Student: The target is the acyl carrier protein of the oxytetracycline polyketide synthase from actinomycetes: MTTRELLSLDDLRRILREAAGDDDTVDIDGDILDTPFVELGFDSLAILETVSRVSREFSVALPDEVVERCDTPRAFLEDVNRTLTGV

The starting design is a 68-residue minibinder: SPAEEADAARFRRLLAEMRRLLDEYFALARAAGSDLGDNPRAIKRYVYGRMDPEDIQFRKDYLRRKAQ

Folding the sequences together gives this model.
């Protein structure tokens, strides 16, 4: 994989919806960058599935410890994009 | 602190258990020739149905504490 695609906030929104399904969550189309995932209504299983989906779609090896380490969408995007641009 | 390290270690073990169950779920779906990958309710039922309720509660409490 030589293409430098970054994970955008819109990418993350899409993937979170796929992982959580139609469960009630707060509106994630707004300004969510600094709201913890637990406050947005996502549990750790949904975030673990999100890690799996991002890993597959962006061809990046993400450790499951991202679930513990990244409390917010901003932290998640920064962590993942740091890995993608690790040159 | 030793207590924080024990909680973190317990959380990491639970993540590994959740990962194992999730991978098992998708392996079973593939073996059955089924596309279960887009059914979050089925995934949640499979994984949490096979975990100790105290462990399910611990992982929720742990992440809430970290998010404070």

Where do they meet?

Tutor: At a mostly helical patch of the target, where nonpolar L45, L48 and V67 lie among acidic D43, E49, D64 and E68, with basic R53 and R56 to one side. Three binder helices and a loop reach it. All structures and binding outcomes here are computed, not measured.

From here on, residues are the binder's unless called the target's. Each mutant is compared with the parent sequence, the best design up to that point.

Student: What does E17L/R59M do to binding?

Tutor: It strengthens predicted binding, and both mutations enter the parent sequence. In helix 3, R59 hydrogen-bonds to target S44, which methionine only grazes. Position 17, in helix 1, has no lasting contact before or after. Elsewhere, I43 settles against target L45, and K60 against target D43. The gain may come from better seating, but neither mutation can be credited separately.

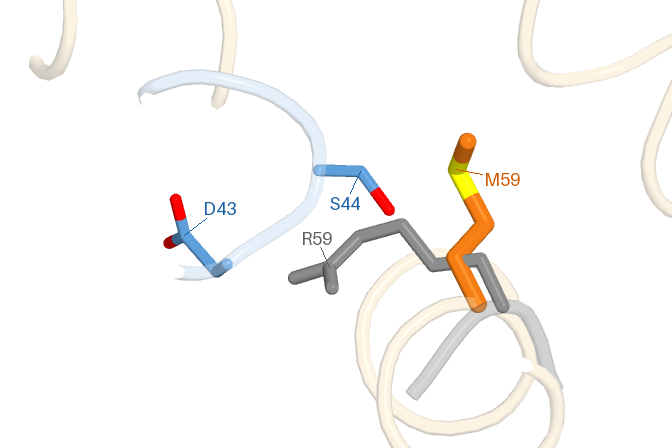
R59M near target D43 and S44, with the old side chain gray, the new one orange and target residues blue. Only one of the repeated predictions is pictured each time, with dashes for its possible hydrogen bonds; the text goes by what most predictions agree on, which may be fewer bonds.

Student: If K66H were the only difference from the parent sequence, would binding remain the same?

Tutor: No, it is predicted to decrease, so K66 stays. This helix 3 lysine lies against target E68, whereas histidine leaves it and just brushes target D71. A long, positive side chain probably suits this acidic edge better than a shorter, mostly neutral ring.

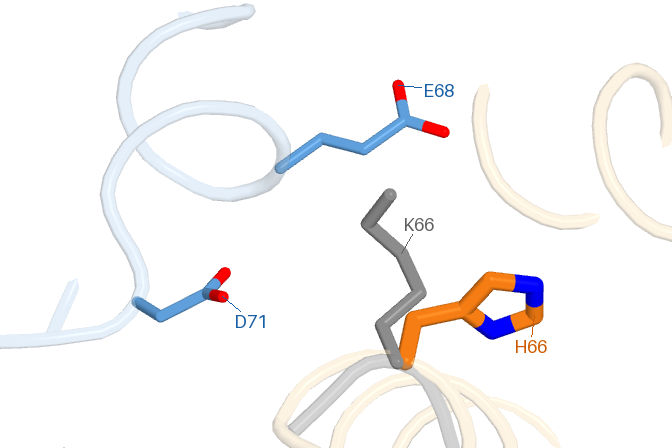
K66H with target E68 and D71.

Student: Any binding penalty from L15E/R41Q?

Tutor: Yes, a large predicted one, and the pair is dropped. L15, in helix 1, nestles against target L48, D64 and V67; glutamate keeps only the last. R41, in helix 2, skims target D22, and glutamine has no lasting contact. R19 also loses its hydrogen bond to target S52. A negative charge beside nonpolar residues and an aspartate is the likelier culprit, though the mutations come together.

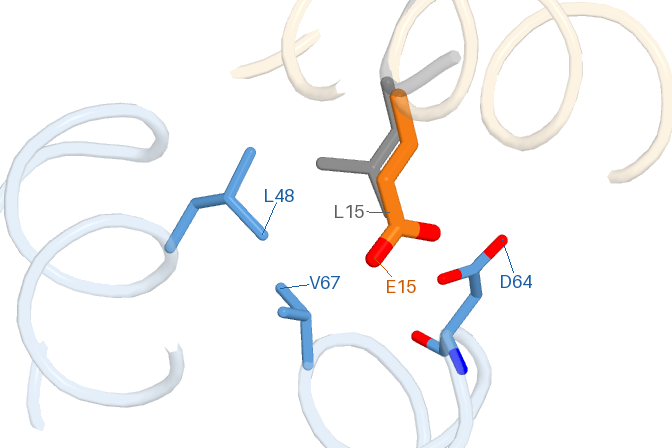
L15E with target L48, D64 and V67.

Student: What does R41H do to binding?

Tutor: Nothing notable; predicted binding holds steady, and the parent keeps R41. Histidine gives up the faint contact with target D22. That arginine seems dispensable, which adds to the suspicion on L15E.

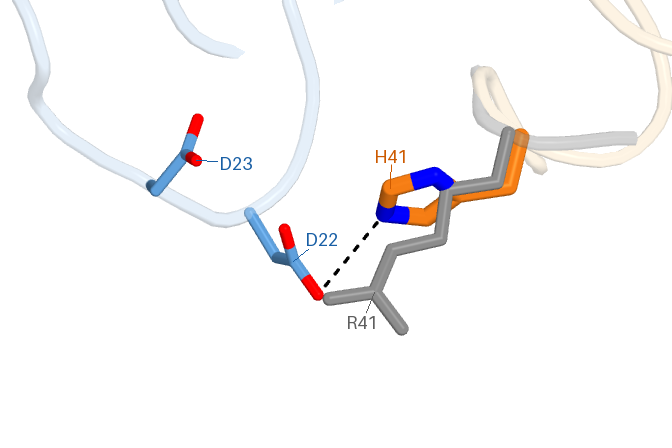
R41H with target D22 and D23.

Student: With M18W/D38W as the only difference, would binding remain the same?

Tutor: No, it is expected to fall, so neither is kept. M18, in helix 1, rests against target S44, L45 and L48, while tryptophan meets target L48, E49 and S52. In the loop, D38 forms salt bridges with target R53 and R56; tryptophan instead spreads over those arginines and target E49 and S52.

The binder shifts, gaining polar links to target E49 but pulling F11 off target E68, L15 off target V67 and R19 off target L48. The added bulk plausibly displaces helix 1, though I can't say which ring is responsible.

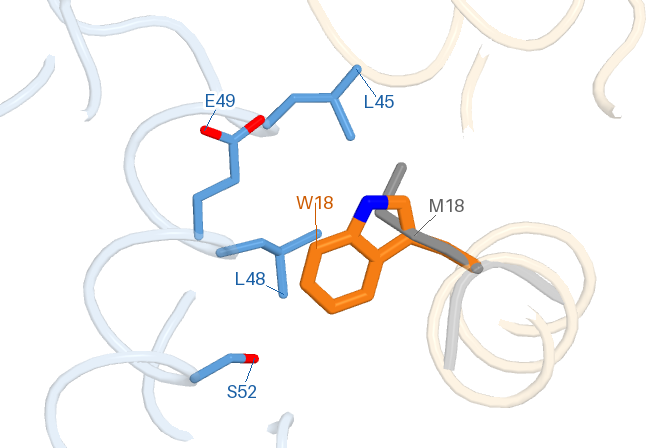
M18W with target L45, L48, E49 and S52, the old binder laid onto the new pose.

Student: Any binding penalty from L15G/R64Y?

Tutor: Yes, the modelled penalty is large, and the parent stands. Glycine loses the leucine's hold on target D64 and V67 and hardly reaches target L48. In helix 3, tyrosine lies against target V38, much as R64 does. R19 and I43 also slip off target L48 and L45, respectively. Glycine leaves a gap and tends to destabilize helices, so I suspect position 15 again, without isolating it.

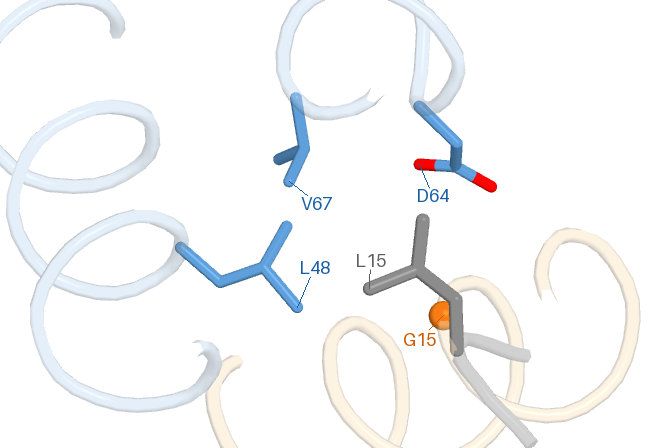
L15G with target L48, D64 and V67.

Student: What does K44S do to binding?

Tutor: Predicted binding hardly moves, and K44 stays. The helix 2 lysine leans on target L45, which serine scarcely reaches, and K60 loses touch with target D43. Perhaps I43, V47 and Y48 cover that target leucine well enough already.

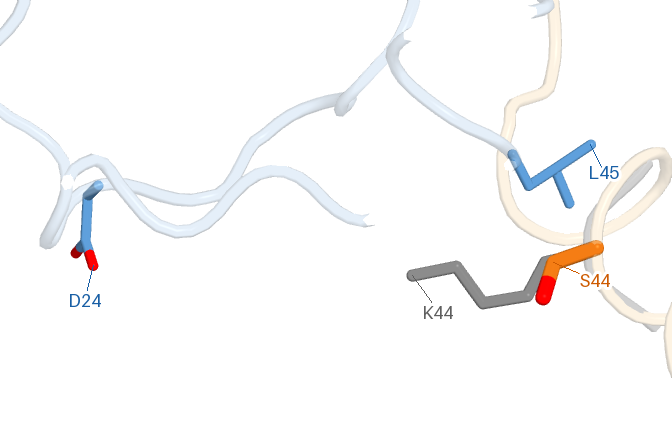
K44S with target D24 and L45.

Student: If I43V/Y62D were the only difference, would binding remain the same?

Tutor: No, it is computed to decrease, so both are left behind. I43, in helix 2, fits against target L45 and E49, and the smaller valine only skims them. Y62, in helix 3, lies against target E68 and hydrogen-bonds to it; aspartate makes no lasting contact, and K66 loses that glutamate too. Thinner packing and repulsion between acids could each contribute.

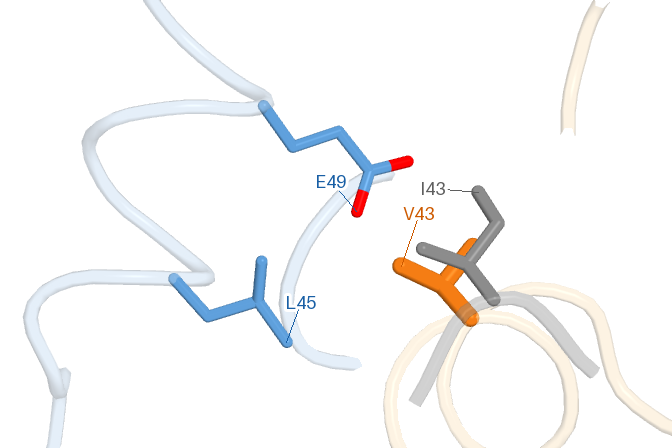
I43V with target L45 and E49.

Student: Any binding penalty from L22Y?

Tutor: None predicted, and no bonus either, so L22 remains. This helix 1 leucine touches target L48, whereas tyrosine reaches target E49 and S52. L15 also loses target L48, while Y48 gains packing against target D43. The gains and losses may cancel.

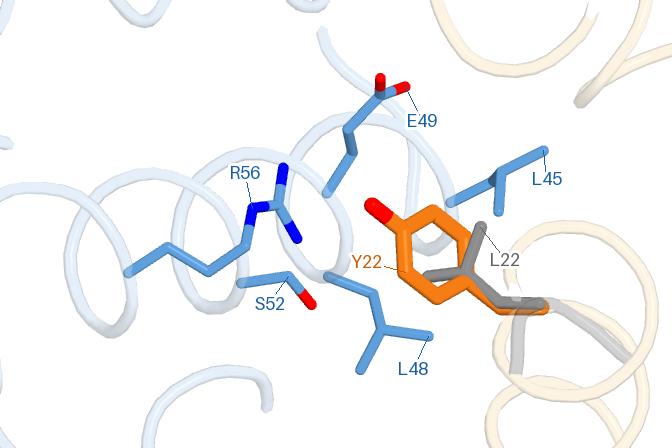
L22Y with target L45, L48, E49, S52 and R56.

Student: What does D38G do to binding?

Tutor: Little, by prediction, and the parent keeps D38. Glycine gives up the salt bridges to target R53 and R56, leaving a faint touch on the former. Exposed salt bridges often yield little because water competes for the charges. Their loss alone therefore seems a poor explanation for M18W/D38W.

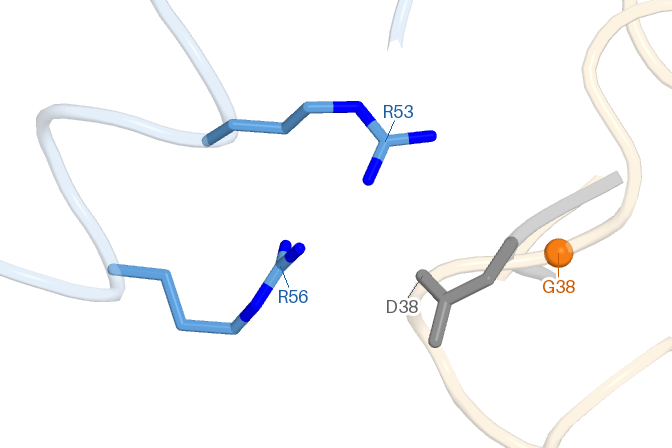
D38G with target R53 and R56.

Student: With M59I as the only difference, would binding remain the same?

Tutor: No, it is predicted to weaken, so M59 stays. Both side chains merely graze target S44, so the direct contact doesn't explain it. Elsewhere, M18 loses target L48, I43 loses target L45 and K60 loses target D43. The branched isoleucine may alter how the helices sit together.

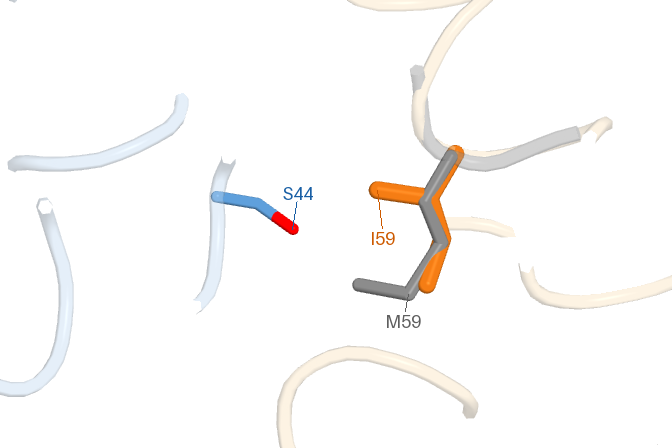
M59I with target S44.

Student: Any binding penalty from R19K/F26Y?

Tutor: Neither penalty nor bonus is predicted, and the parent is unchanged. Both positions are in helix 1. Lysine keeps R19's packing against target L48 and D64, but loses the hydrogen bond to target S52 and the salt bridge to target D64. F26 has no lasting contact in the parent, and tyrosine brushes target E49, S52 and R56. Those polar bonds may be expendable, unless the tyrosine offsets their loss.

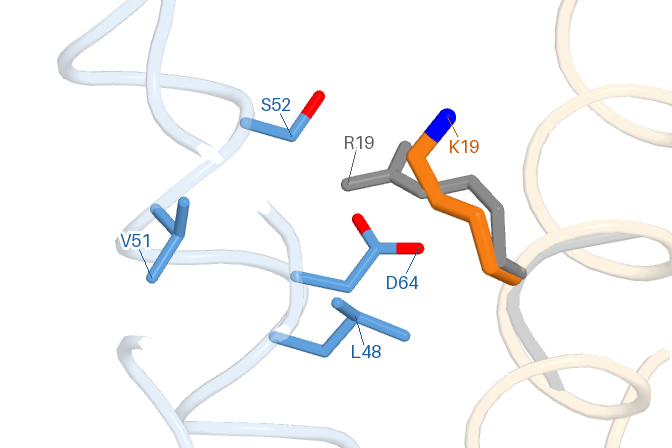
R19K with target L48, V51, S52 and D64.

Student: What does F26K do to binding?

Tutor: It strengthens predicted binding, and K26 joins the parent sequence. Where phenylalanine has no steady partner, lysine forms a salt bridge with target E49. That pairing apparently outweighs the like charges now close together: K26 near target R56, and D38 near target E49.

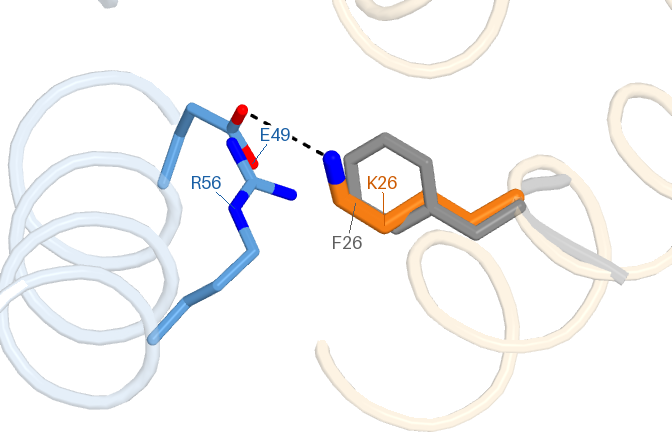
F26K with target E49 and R56.

Student: If K26L were the only difference, would binding remain the same?

Tutor: No, it is expected to decrease, so K26 is retained. Leucine loses the salt bridge to target E49 and only brushes target R56. Relieving the like-charge contacts doesn't make up for it. Since both leucine and phenylalanine trail lysine, the positive charge is probably what helps.

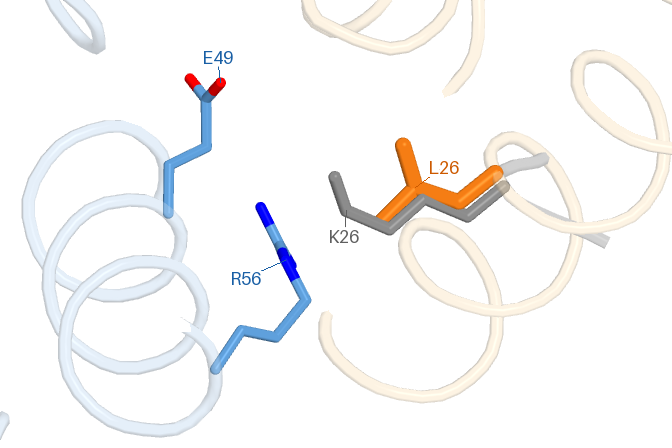
K26L with target E49 and R56.

Student: Any binding penalty from K44R/Y48S?

Tutor: None in the prediction, and no bonus, so neither is adopted. In helix 2, Y48 hydrogen-bonds to target D43 and covers target L45; serine loses the bond and most of that cover. Arginine keeps the lysine's contact with target L45 and adds a salt bridge to target D43, possibly taking over the tyrosine's job.

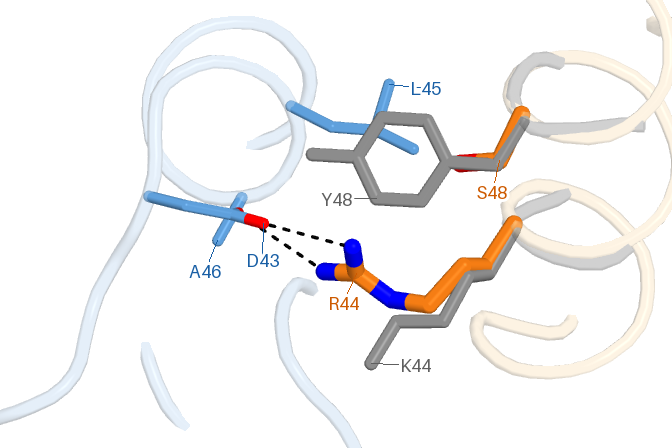
K44R/Y48S with target D43, L45 and A46.

Student: What does R64V do to binding?

Tutor: Predicted binding holds steady, and R64 stays. The arginine only grazes target V38 in this parent, and valine fits more closely without a clear reward. This tolerance fits L15G being the main trouble in L15G/R64Y, though valine cannot stand in for tyrosine.

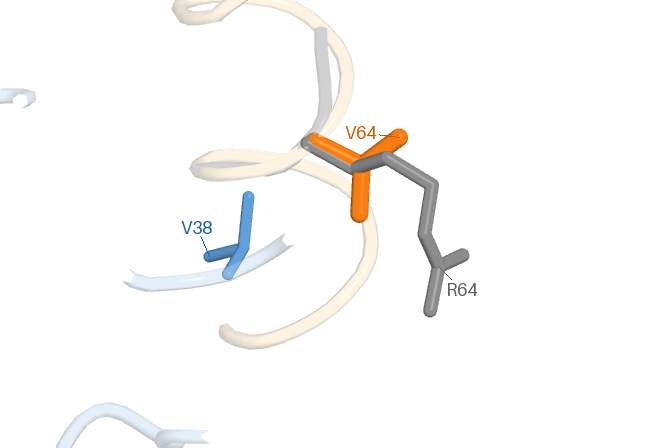
R64V with target V38.

Student: Which design comes out best overall?

Tutor: The one carrying E17L/F26K/R59M. Its predicted binding is far better than the starting design's, and its interface is modelled with confidence: SPAEEADAARFRRLLALMRRLLDEYKALARAAGSDLGDNPRAIKRYVYGRMDPEDIQFMKDYLRRKAQ

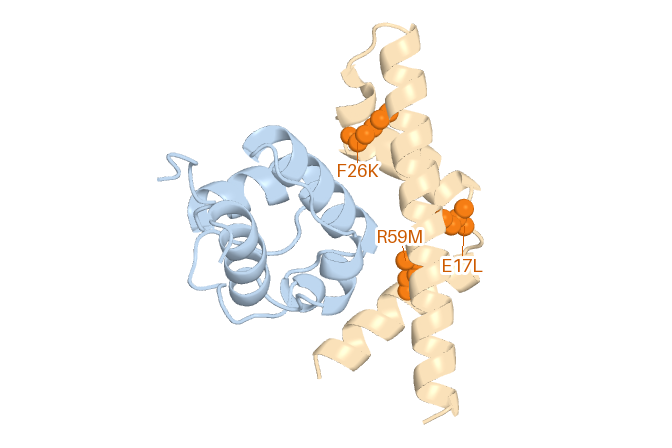
The final complex, with the target pale blue, the binder pale orange and side chains that differ from the start as orange spheres.

Student: So what does this target want from a binder?

Tutor: The predictions favor a close nonpolar fit over target L45, L48 and V67, supplied by L15, M18, L22, I43 and V47. Leucine at 15 looks especially important, although that evidence comes from paired mutations.

Around this core, they favor partners for the target's acids: lysine at 26 for target E49, and lysine at 66 with tyrosine at 62 for target E68. Target D43 seems content with either Y48 or an arginine at 44. At 59, methionine does better than isoleucine. Positions 22, 38, 41, 44 and 64 each tolerate a substitution, so an extra contact is not automatically a gain.

They disfavor a nonpolar residue at 26 and histidine at 66. The paired mutations also warn against acid or glycine at 15, tryptophans at both 18 and 38, and shrinking I43 while placing an acid at 62, beside target E68.